A glutamate on a strand of vibriobactin-specific isochorismatase stands out in this binding site, offering a negative charge between the target's N-terminal loop and a helical patch of leucine, histidine and tyrosine.

Target sequence: MARKVQAAGSLVSRDDCVLIVIDVQEKLMPVISGKKEVAENVIRLARFAGIAGIPVVITEQEKLGPTLPEVKKELAAVRPIPKVHFNCFSCKEFQDEISRIDRPTLILAGVEAHICVLQTALHGLGEYEVHVVSDAVSSRAPDNRKTALERMKQYGATITSTEMFIYEILRKAGTDEFRATLPLVK

Starting nanobody (VHH): EVQLLESGGGEVQPGGSLRLSCAASGFTLGKKVMSWYRQAPGKQREWVSVINRRGSTTYAESVKGRFTISRDNAKNTLYLQMSSLRAEDTAVYYCAKLKPLDDDGVSFYWGQGTLVTVKP

All structures and effects on binding here are computed, not measured. Numbering is sequential along each chain and follows no antibody scheme.

In the starting design, our first baseline, CDR2 meets that glutamate, Glu129, while CDR3 lies against the target's Leu122, His123, Leu125 and Tyr155. Every mutation is in the binder, and each step is compared with the baseline, the best design so far.

## Step 1: R54W

R54W in CDR2 is predicted to bind far more weakly. Arg54 forms a salt bridge with target Glu129 and hydrogen bonds with Ser10 and the Ala8 backbone, whereas the variant cannot be placed reliably. Tryptophan probably cannot replace arginine's charge and multiple hydrogen-bond donors.

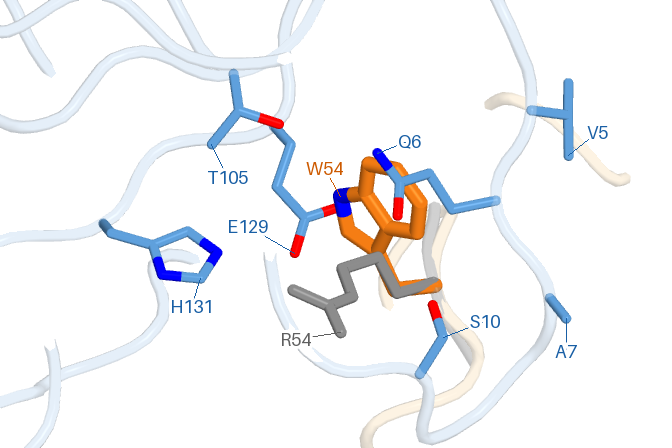
R54W is laid onto the earlier pose, with the old side chain gray, the new one orange, and target residues including Ser10 and Glu129 blue. The close-ups each come from a single predicted structure, whose polar contacts are dashed; the text goes by what most predictions agree on, which may be fewer bonds.

## Step 2: F108H

F108H in CDR3 gives a better predicted binder and becomes the baseline. Either ring rests against target Tyr155. Binder Val50 gains contact with target Gln154, but Arg54 loses its salt bridge and Leu101 its backbone hydrogen bond to target His123, so the contacts do not readily explain the gain.

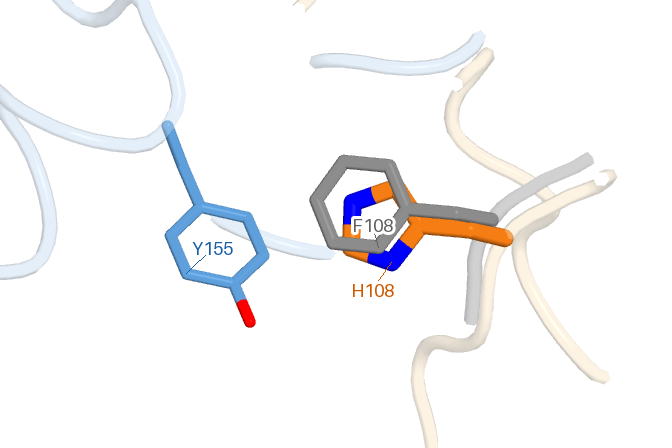
F108H is shown beside target Tyr155.

## Step 3: D104E

D104E in CDR3 is predicted to bind more weakly. Asp104 hydrogen-bonds to target Ser90, while glutamate finds no lasting partner. The charge is unchanged, so the extra length is the likely problem.

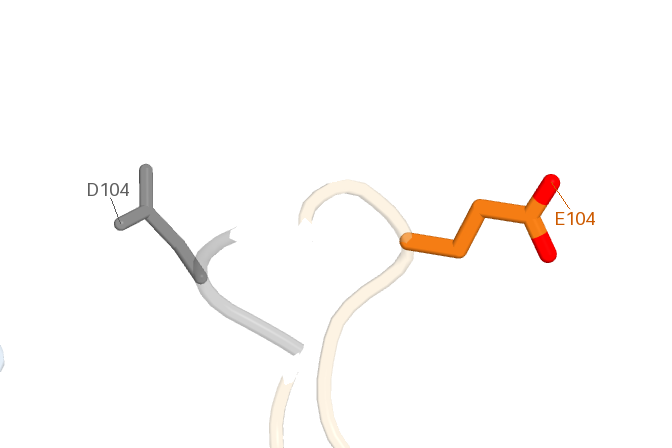
D104E is shown with the old binder laid onto the new pose.

## Step 4: R53W and D103T

R53W with D103T makes a much poorer predicted binder, with no dependable pose. In CDR2, Arg53 normally hydrogen-bonds to the backbones of target Arg3, Lys4 and Glu127, while CDR3's Asp103 grazes target Asn87 and Ser90. Tryptophan may be too bulky, but neither mutation is tested alone.

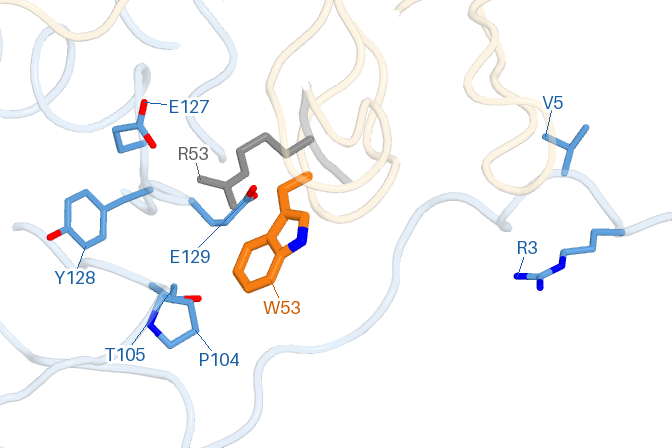
R53W is shown among target Arg3, Val5, Glu127 and Glu129.

## Step 5: P100G

P100G is predicted to bind more tightly and is carried forward. Proline sits against target His123 and Gly126, whereas glycine only brushes Leu122 and His123. Meanwhile binder Arg54 regains its salt bridge and Leu98 reaches target Gly126, though a few other contacts go. A more flexible CDR3 may let neighbouring residues settle better.

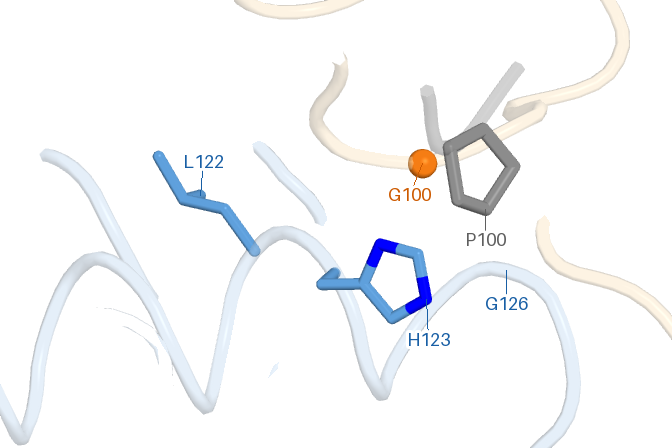
P100G is shown near target Leu122, His123 and Gly126.

## Step 6: K32Y and R53V

K32Y plus R53V yields a better predicted binder, and both join the baseline. In CDR1, position 32 trades a salt bridge with target Glu127 for glancing contacts. Val53 loses arginine's hydrogen bond to that residue's backbone but stays against target Glu129. Binder Lys31, Val33 and Arg54 gain packing, which may outweigh the losses. The credit belongs to the pair.

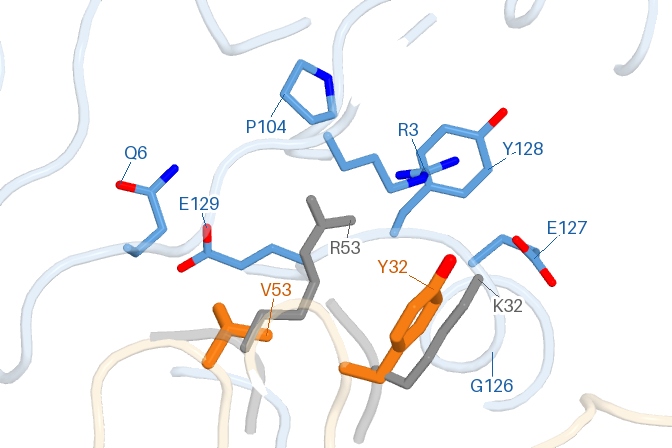
K32Y and R53V are shown with target Arg3, Glu127 and Glu129.

## Step 7: G30Y and L98W

With G30Y and L98W, the nanobody is predicted to bind far more weakly. Gly30 in CDR1 skims target Val5, and Leu98 in CDR3 nestles against target Leu125 and Gly126. Enlarging both leaves no credible pose, and this step cannot separate their effects.

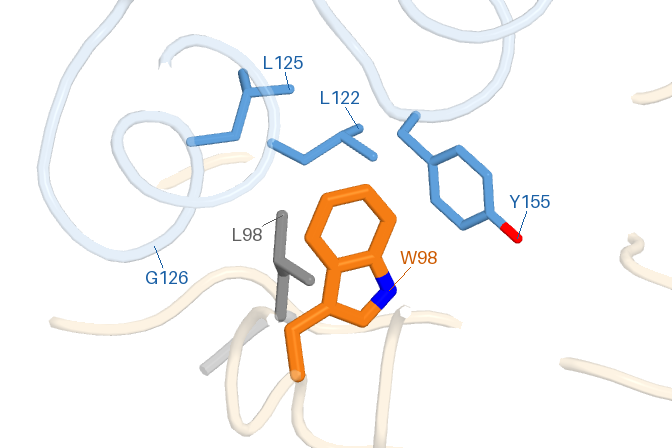
L98W from the double mutant is shown near target Leu125, Gly126 and Tyr155.

## Step 8: L98W

L98W alone is also a much poorer predicted binder, again without a reliable pose. It therefore suffices to explain the previous result, leaving G30Y unjudged. The indole probably cannot fit where leucine meets target Leu125 and Gly126.

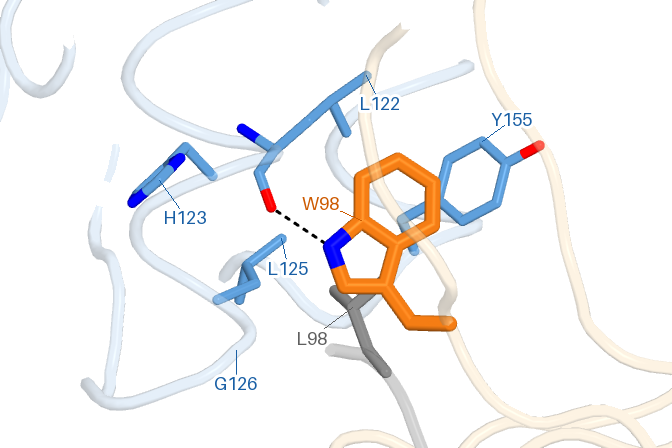
L98W is shown among target Leu122, His123, Leu125 and Gly126.

## Step 9: L101F and H108F

L101F with H108F, both in CDR3, is predicted to bind more weakly. Leu101 contacts target Asn87, Gln119 and His123, and its backbone hydrogen-bonds to His123. Phenylalanine adds target Leu122 but loses Asn87 and that bond. Phe108 sits more closely against target Tyr155, yet reverses the favorable step 2, so either mutation could contribute.

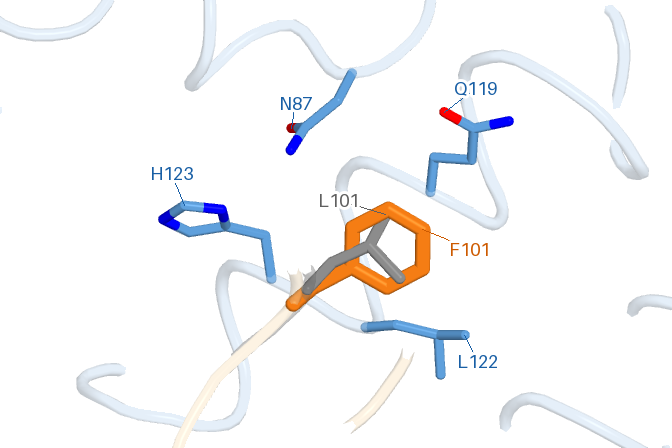
L101F is shown with target Asn87, Gln119, Leu122 and His123.

## Step 10: L98E

L98E makes a far poorer predicted binder, and no trustworthy pose emerges. Replacing leucine against target Leu125 and Gly126 would probably bury a carboxylate without a compensating partner.

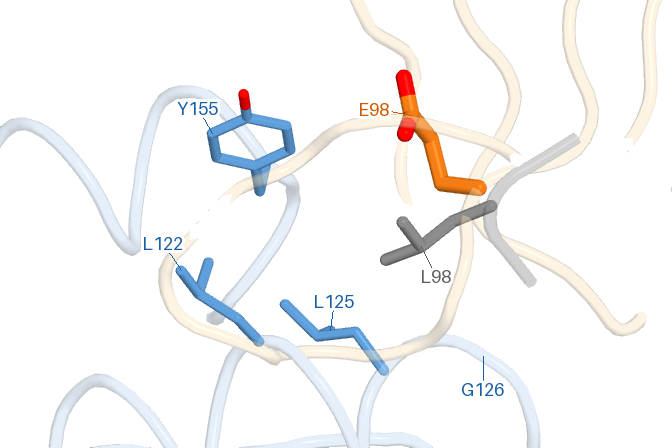
L98E is laid onto the earlier pose beside target Leu125 and Gly126.

## Step 11: K31R

K31R in CDR1 leaves predicted binding about the same, so lysine stays. Lys31 lies along target Arg3, Lys4 and Val5, while arginine concentrates on Arg3 and hydrogen-bonds to its backbone. The exchange appears roughly even.

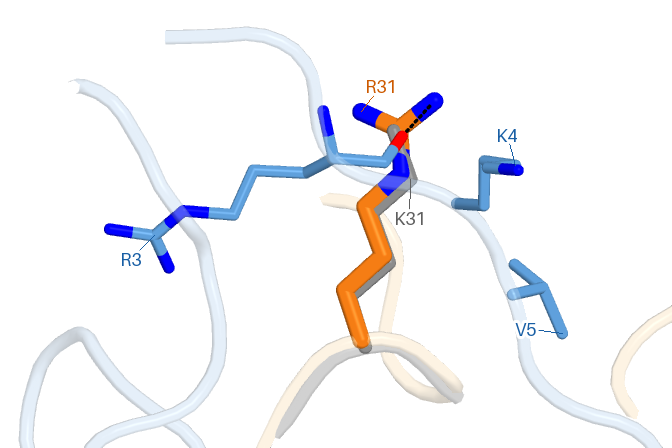
K31R is shown beside target Arg3, Lys4 and Val5.

## Step 12: L101T

L101T is predicted to bind more weakly. Threonine keeps the backbone hydrogen bond, adds hydrogen bonds to target Asn87 and His123, and touches Leu122, but loses leucine's packing against Asn87 and Gln119. New polar bonds must repay the cost of shedding water, and these apparently do not make up for the lost packing.

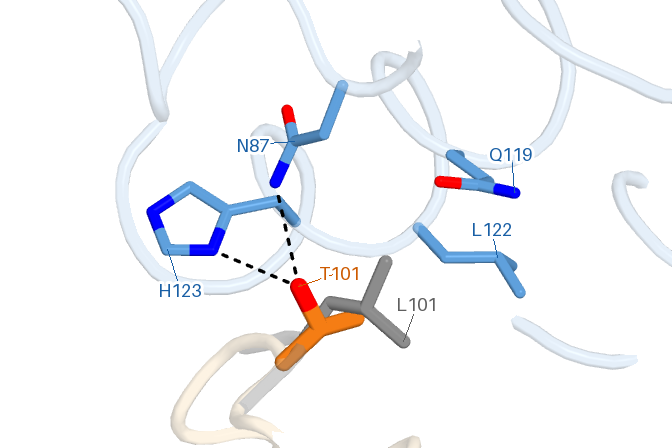
L101T is shown among target Asn87, Gln119, Leu122 and His123.

## Step 13: K97H

K97H in CDR3 gives a poorer predicted binder. Lys97 only just reaches target Gly126 and Glu127, and histidine keeps no stable contact. Losing a positive charge near the glutamate may matter even without a salt bridge.

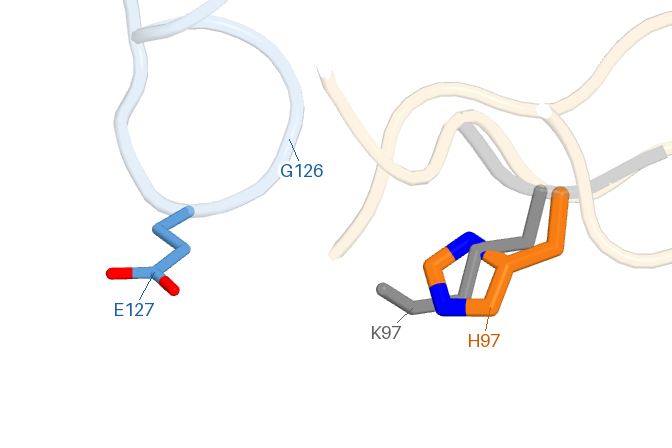
K97H is shown near target Gly126 and Glu127.

## Step 14: L98Q

L98Q is predicted to bind about as tightly as the baseline and is not kept. Glutamine gives up target Leu125 and Gly126 to lie against Tyr155 and hydrogen-bond to its backbone. Since glutamine and glutamate have similar shapes, step 10 probably reflects glutamate's charge and inability to donate that bond.

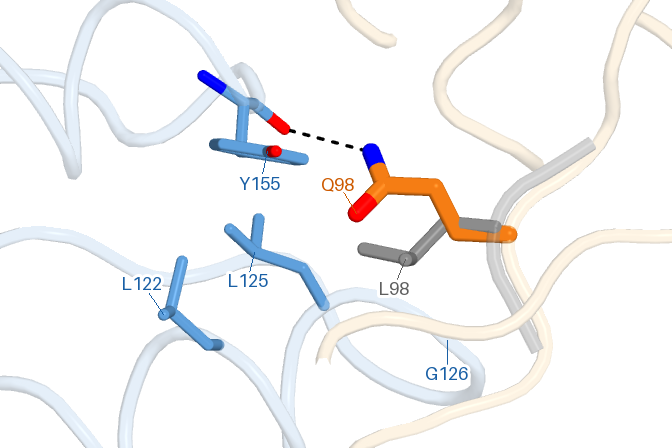
L98Q is shown with target Leu125, Gly126 and Tyr155.

## Step 15: K31S

K31S makes little difference to predicted binding, and the baseline stands. Serine packs less widely than lysine but hydrogen-bonds to the backbones of target Arg3 and Lys4. Neither length nor charge seems essential here.

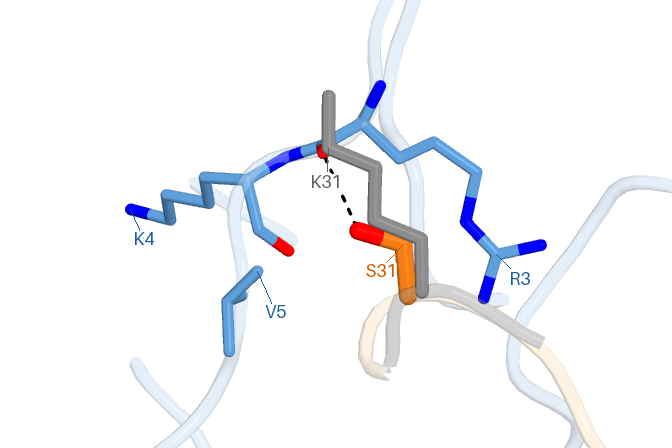
K31S is shown next to target Arg3, Lys4 and Val5.

## Step 16: K99Y

K99Y in CDR3 is predicted to bind much more weakly. Both residues merely graze target Gly126, and although binder Arg54 loses a hydrogen bond to target Gln6, the contacts do not explain so large a drop.

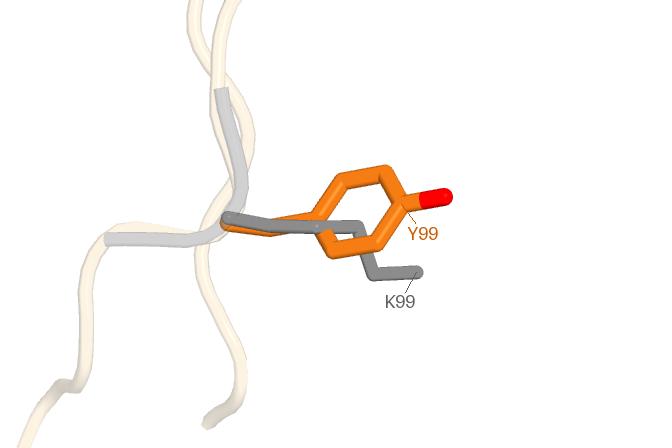
K99Y is shown with no target residue close enough to draw.

## Step 17: L101H

L101H produces a far poorer predicted binder. Histidine hydrogen-bonds to target Asn87 and still touches His123, but loses the packing against Asn87 and Gln119 and the backbone bond to His123. As with threonine, polarity seems a poor substitute for leucine's fit.

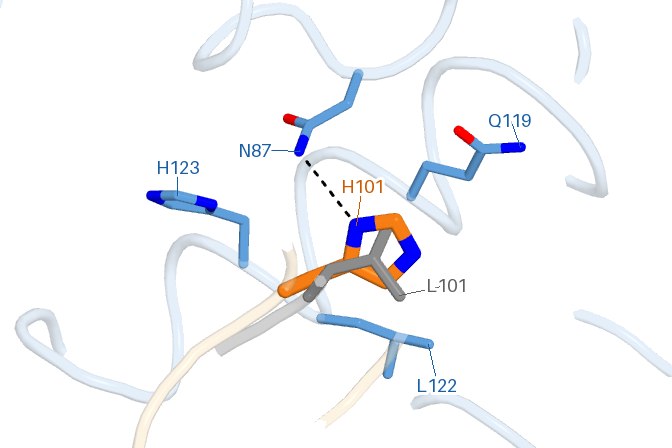
L101H is shown among target Asn87, Gln119 and His123.

## Step 18: V33T and L98R

V33T with L98R is predicted to bind far more weakly and cannot be placed with confidence. In the baseline, CDR1's Val33 rests on target Gly156, and Leu98 on target Leu125 and Gly126. A large, charged arginine would fit the pattern of losses at binder position 98, but V33T may contribute too.

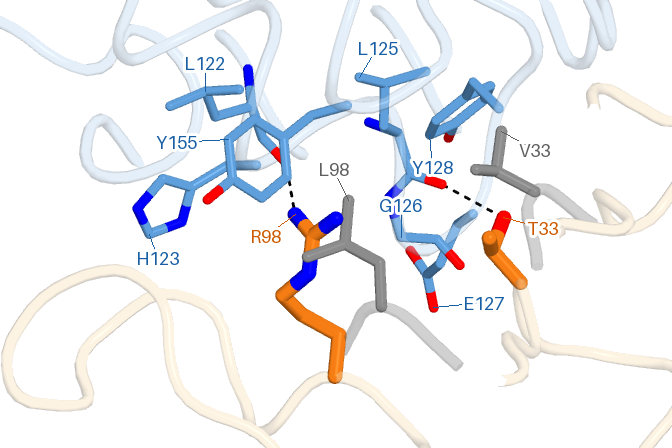
V33T and L98R are shown near target Leu125, Gly126 and Tyr155.

## What the target wants

The best design is the baseline from step 6. It carries K32Y, R53V, P100G and F108H and is predicted to bind far more tightly than the start.

Final sequence: EVQLLESGGGEVQPGGSLRLSCAASGFTLGKYVMSWYRQAPGKQREWVSVINVRGSTTYAESVKGRFTISRDNAKNTLYLQMSSLRAEDTAVYYCAKLKGLDDDGVSHYWGQGTLVTVKP

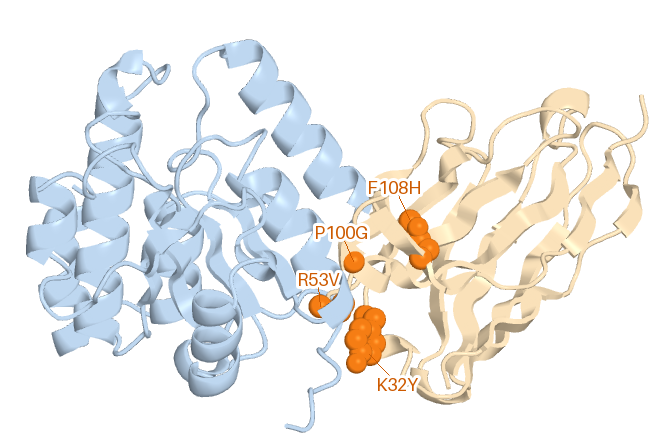
The final complex has the target in pale blue, the binder in pale orange, and side chains that differ from the start as orange spheres.

The predictions favor an interface carried by binder positions 54, 98 and 101. Arginine at 54 pairs with target Glu129 and hydrogen-bonds along the N-terminal loop. Position 98 suits a medium-sized, uncharged side chain, leucine or glutamine, while 101 prefers leucine against target Asn87, Gln119 and His123.

Around these, the models favor the binder's Gly100, His108 and the Tyr32 and Val53 pair, along with keeping Lys97, Lys99 and Asp104. Position 31 accepts lysine, arginine or serine. The predictions argue against tryptophan at 54, bulk or charge at 98, tyrosine at 99, and polar replacements at 101, even those that add hydrogen bonds.